# Minibinder mutations against a Lactobacillus helix-turn-helix domain-containing protein

Target sequence: MSNNRILELRKKNNYTLADVAKVLGVGTNTISRYETGKREPKIETWDKLAMFFQVPTSYLMGLSNDINGWDEWAKNTGYSVEQIKNEIKRLIDTNRLDASSDVQHQISQAVQSLDGSSYSTTQGVRQELVFQLNNLISKVNDAFLEPQKETQNKSILNTIHYPHQSLKIRKDMDEKAYNAMIDVLTNAKNEIGQITINQKYL

Starting binder: SEEEIMEKIIERLLEIARAAGSDTEQLESALREEYARFREELRKAKTEEERKKVLRRAKVRAVQAFMAYNPHFDFFYLMNIINRVQ

Every structure and outcome described here was computed, and no binding was measured experimentally.

## Binder helices 3 and 4 and their connecting loop

The first candidate, Q64V, replaced a binder glutamine that hydrogen-bonded to target Ser108 and rested against Gln112. It ranked level with the parent sequence, which was retained. Valine kept only the Gln112 contact, while binder Arg37 and Arg61 gained salt bridges to target Asp115, possibly offsetting the lost hydrogen bonds.

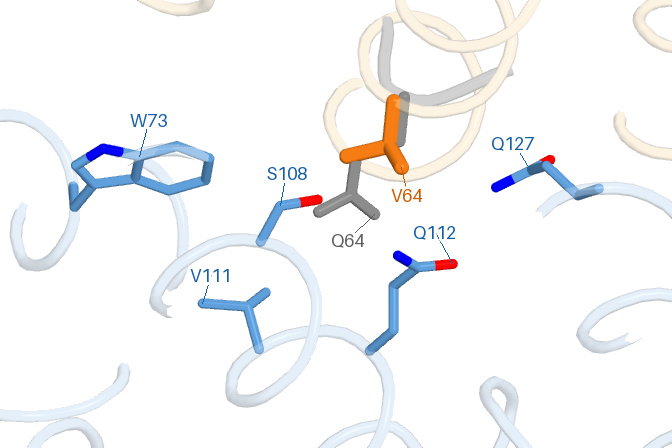
Q64V near target Ser108 and Gln112, with the old side chain gray, the new one orange and target residues blue. The close-ups each come from a single predicted structure, whose polar contacts are dashed; the text counts only contacts that most of the models share.

F75M exchanged a binder ring lying against target Trp73 and Asn76. The candidate ranked worse. Methionine reached the same residues, so the contacts offered little explanation, although a flexible chain may fit beside tryptophan less well than a ring.

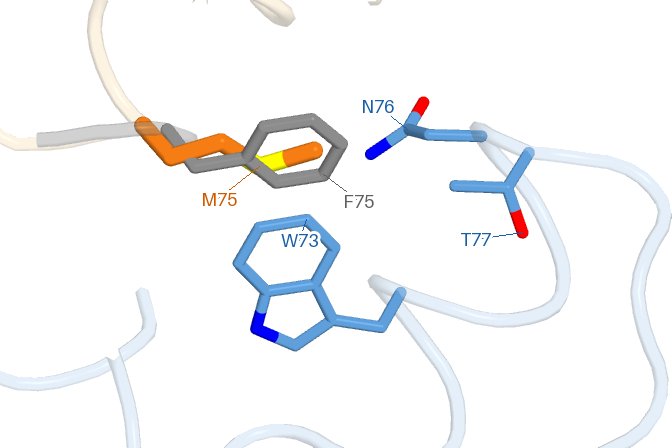
F75M beside target Trp73, Asn76 and Thr77.

A68T+Y77R altered binder Ala68, which contacted target Gln127, Phe131 and Asn134, and Tyr77, which covered target Asp47, Met51 and Leu157. The pair ranked far worse, and the binder could not be placed reliably. Crowding by threonine or a charge beside hydrophobic residues could have been responsible.

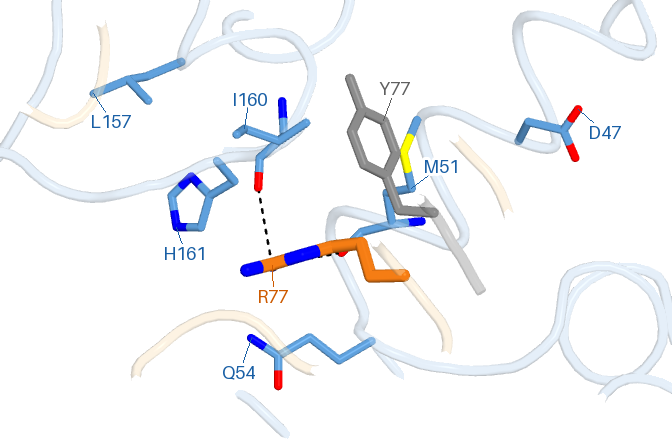
Y77R with target Asp47, Met51 and Leu157.

In M67F+H72L, the binder's original methionine grazed target Phe131 and its histidine lay against target His161. This combination was expected to hurt. Phe67 engaged Phe131, but Leu72 only brushed target Thr159, and binder Ala68 lost Phe131. The new ring may simply have displaced an existing contact.

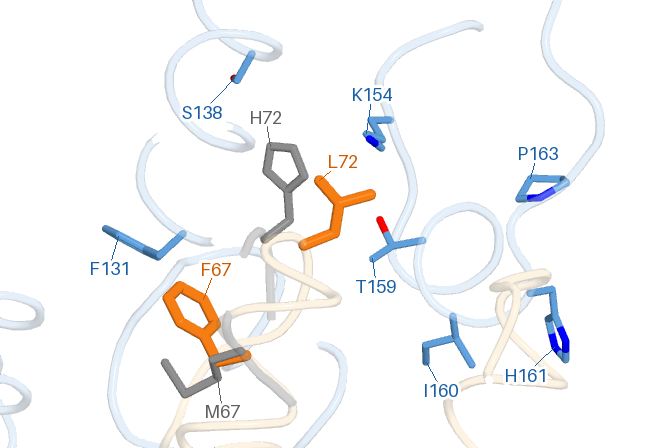
M67F+H72L near target Phe131, Thr159 and His161.

Q64R+N80I removed the binder glutamine beside target Ser108 and Gln112, and an asparagine hydrogen-bonded to target Asp47 and Thr57. The ranking fell sharply, with no dependable binding position. Isoleucine cannot make those side-chain hydrogen bonds, but its effect was not separated from arginine's.

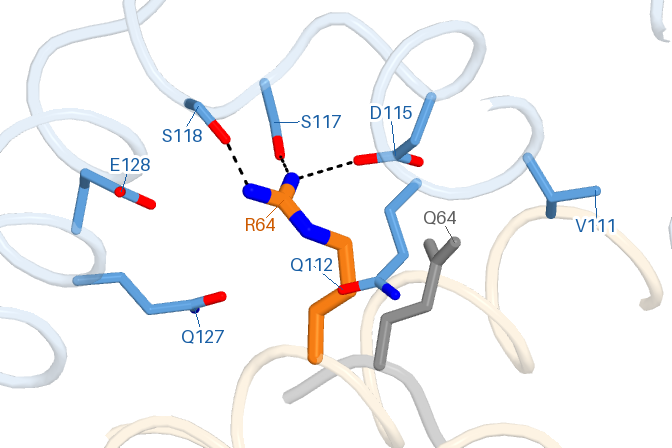
Q64R near target Gln112, Asp115 and Ser117.

Q64Y put an aromatic ring at the same binder site, by target Ser108 and Gln112. It ranked below the parent sequence. Tyrosine still hydrogen-bonded to Ser108, but binder Phe73 lost target Met51 and Phe76 lost target Gly69, suggesting that the ring disturbed the fit nearby.

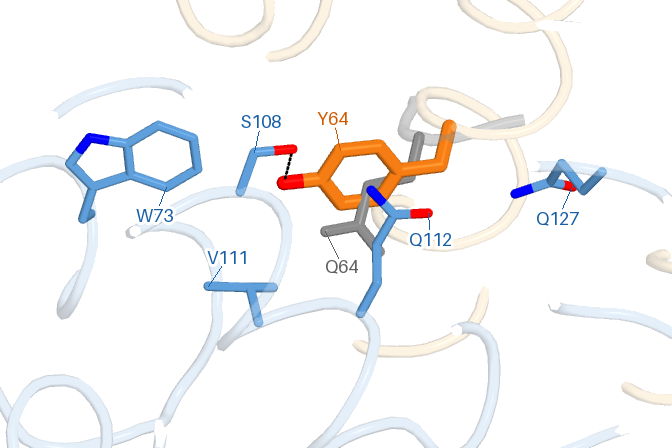
Q64Y beside target Ser108 and Gln112.

R56F replaced a binder arginine that lay along target Asn76, Thr77 and Gly78. The mutation was expected to hurt greatly, and the prediction gave no trustworthy arrangement. A rigid ring may have been too bulky for this close approach to the target.

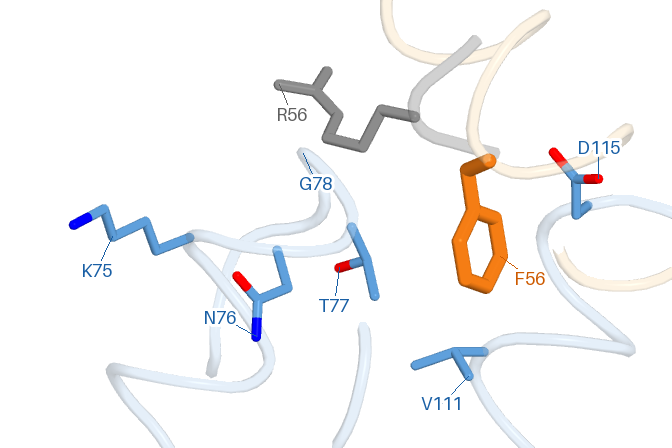
R56F near target Asn76, Thr77 and Gly78.

G21Q+R57Y changed a binder loop glycine that skimmed target Asn158 and Tyr162, and an arginine salt-bridged to target Asp115. The candidate ranked far worse, its placement uncertain. Losing either glycine's backbone freedom or arginine's charge might have contributed.

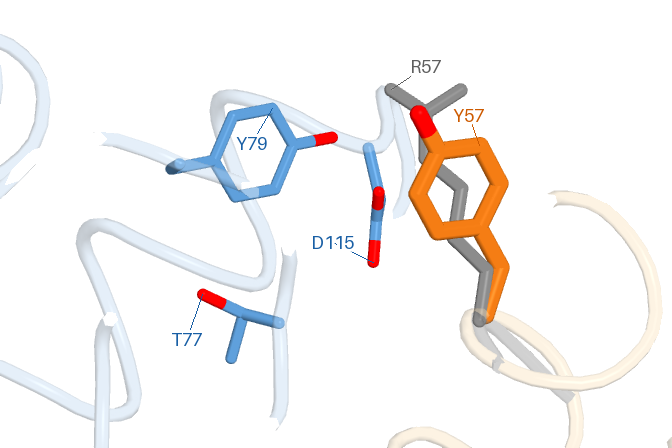
R57Y, laid onto the parent sequence's pose, with target Thr77, Tyr79 and Asp115.

Y69H+Y77I exchanged two binder tyrosines, the first touching target Val130 and the second Asp47, Met51 and Leu157. A worse ranking followed. The binder shifted, His69 found no consistent partner, and Ile77 moved to target Thr57, Ser58 and Met61. The smaller side chains may have been unable to hold the original position.

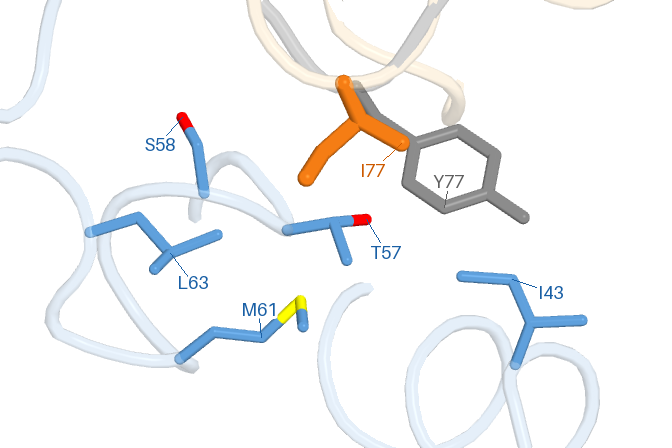
Y77I near target Thr57, Ser58 and Met61, with the old binder laid onto the new pose.

## Binder helix 2 and the length of helix 4

E34Q+R84I neutralized binder Glu34, hydrogen-bonded to target Gln123, and Arg84, salt-bridged to target Asp47. Together they were expected to hurt substantially. In a shifted pose, Gln34 scarcely reached Gln123, Ile84 had no lasting contact, and binder Tyr77 also left Asp47. The salt bridge may have anchored helix 4, though it was not tested alone.

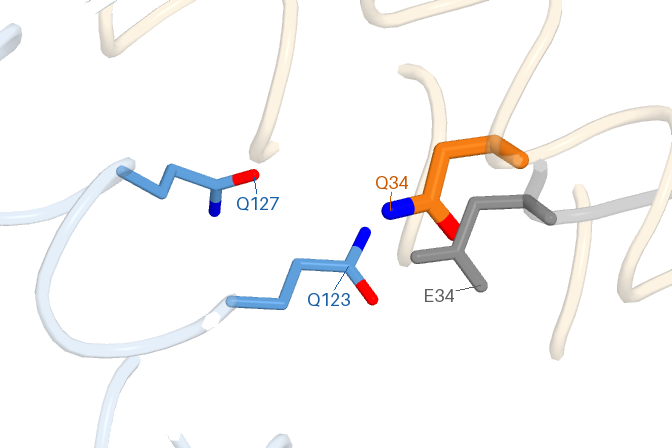
E34Q with target Gln123 and Gln127.

M79W enlarged a binder residue resting on target Asn76. It ranked far below the parent sequence. Tryptophan reached target Trp73 and Thr77 as well, but the binder moved, breaking the hydrogen bond from its Gln26 to target Asn190 and the salt bridge from its Glu33 to target Arg126. Extra local contact apparently cost the wider fit.

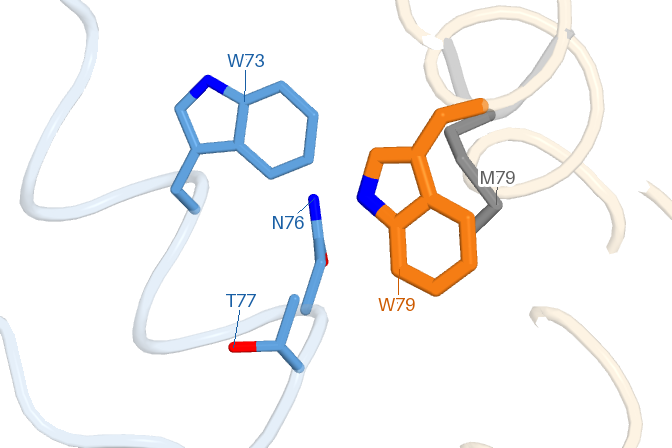
M79W beside target Trp73, Asn76 and Thr77, with the old binder laid onto the new pose.

Q26G removed a binder side chain that hydrogen-bonded to the backbone of target Asn190 and touched Gly193 and Gln194. The candidate ranked better and became the parent sequence. Glycine made no persistent contact, and binder Ala20 lost its hydrogen bond to target Asn158. The contacts did not explain the gain.

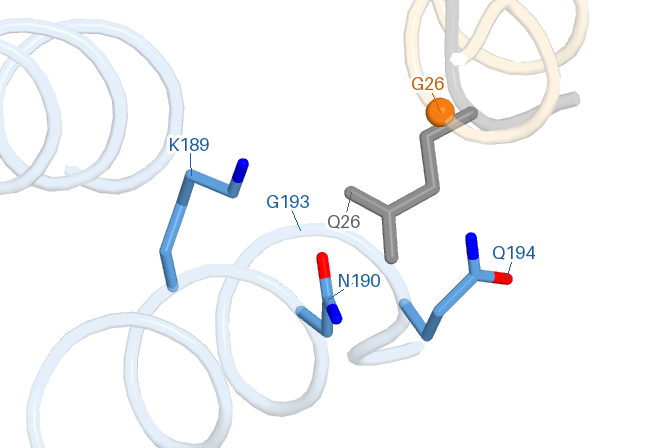
Q26G near target Asn190, Gly193 and Gln194.

## The target surface around Asn76 and Asp115, and the binder loop

R56G+N83S shortened binder Arg56, then against target Asn76 and Thr77, and Asn83, hydrogen-bonded to Asn76. The pair was expected to help and was carried forward. Gly56 made only light contact, while Ser83 kept the hydrogen bond and nestled against Asn76. As the binder shifted, its Arg57 exchanged the Asp115 salt bridge for hydrogen bonds to the backbone of target Thr77 and Gly78. Smaller residues probably allowed a closer approach, consistent with R56F, although neither mutation was isolated.

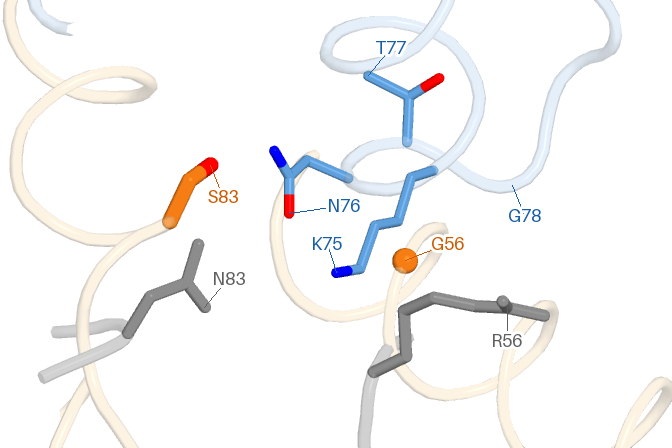
R56G+N83S around target Asn76, Thr77 and Gly78.

F73L changed a binder loop residue that now lay against target Tyr162. The ranking was essentially unchanged, and the parent sequence stayed. Leucine had no steady partner, while binder Gln64 gained a hydrogen bond to target Ser117. The ring appeared dispensable in this pose.

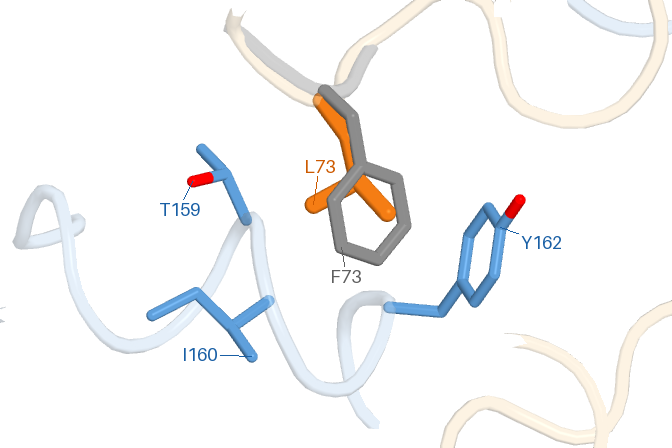
F73L near target Thr159, Ile160 and Tyr162.

A30Q+Q64K replaced binder Ala30, marginally touching target Gln123, and Gln64, now contacting only target Gln112. This candidate ranked better and became the new parent sequence. Gln30 remained peripheral, whereas Lys64 hydrogen-bonded to the Gln112 backbone and formed a salt bridge with target Asp115. That pairing plausibly helped, but was not tested separately. Positive charge was no guarantee, since Arg64 had fared poorly alongside N80I in the earlier background.

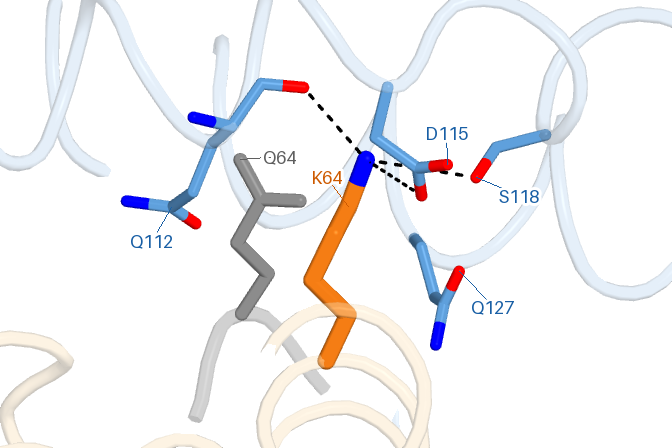
Q64K with target Gln112 and Asp115.

R57P+F76L altered binder Arg57, which bonded to the backbone of target Thr77 and Gly78, and Phe76, seated among target Met51, Gln54, Val55, Pro56, Trp73 and Gln104. The combination ranked worse and was dropped. Proline, which cannot donate a hydrogen bond, kept only a contact with target Tyr79, and leucine retained only Trp73 and Gln104. Either the missing bonds or the underfilled pocket could explain the decline.

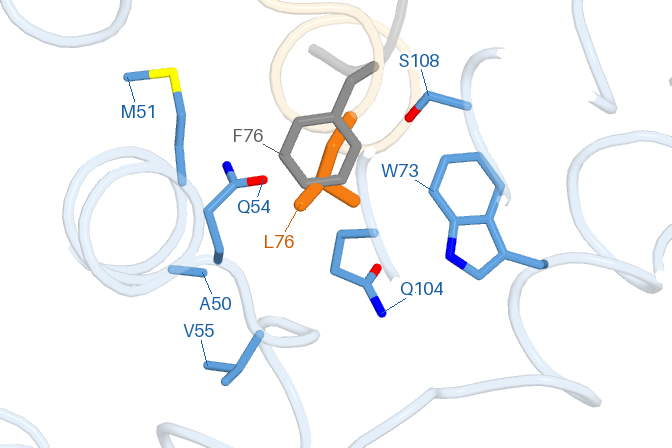
F76L among target Met51, Gln54, Val55, Trp73 and Gln104.

## The resulting interface

The best design carried Q26G+A30Q+R56G+Q64K+N83S. It ranked far better than the start, with a confidently predicted interface.

Final binder: SEEEIMEKIIERLLEIARAAGSDTEGLESQLREEYARFREELRKAKTEEERKKVLGRAKVRAVKAFMAYNPHFDFFYLMNIISRVQ

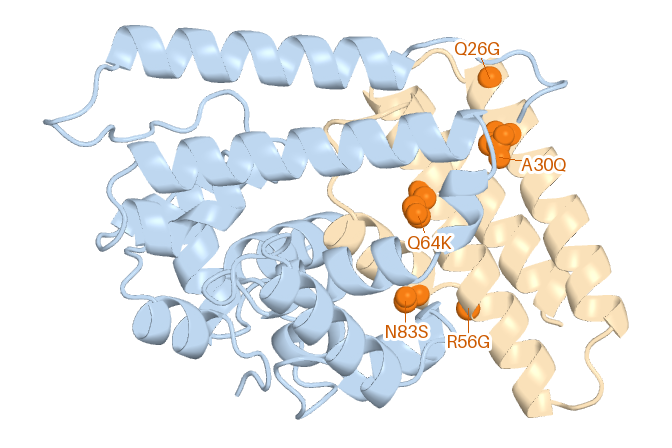
The final complex, with the target pale blue, the binder pale orange and side chains differing from the start as orange spheres.

The predictions favored an interface carried by binder helices 3 and 4. Aromatic binder residues suited its core: Phe75 against target Trp73 and Val111, Phe76 in the pocket between target Met51 and Trp73, and Tyr77 over target Asp47 and Met51. Around them, the preferred design paired binder Lys64 with target Asp115 and Arg84 with target Asp47, and kept Arg57 hydrogen-bonded to the target backbone at Thr77 and Gly78. Near target Asn76, it used glycine at binder position 56, a small polar residue at 83 and methionine at 79.

The predictions disfavored large rings at binder positions 56, 64 and 79, and the loss of the ring at 75. Replacing Arg57, Phe76, Tyr77, Asn80 or Arg84 also looked unfavorable, although that evidence came only from paired mutations. The binder side chains of Gln26 and, in the later pose, Phe73 appeared unnecessary.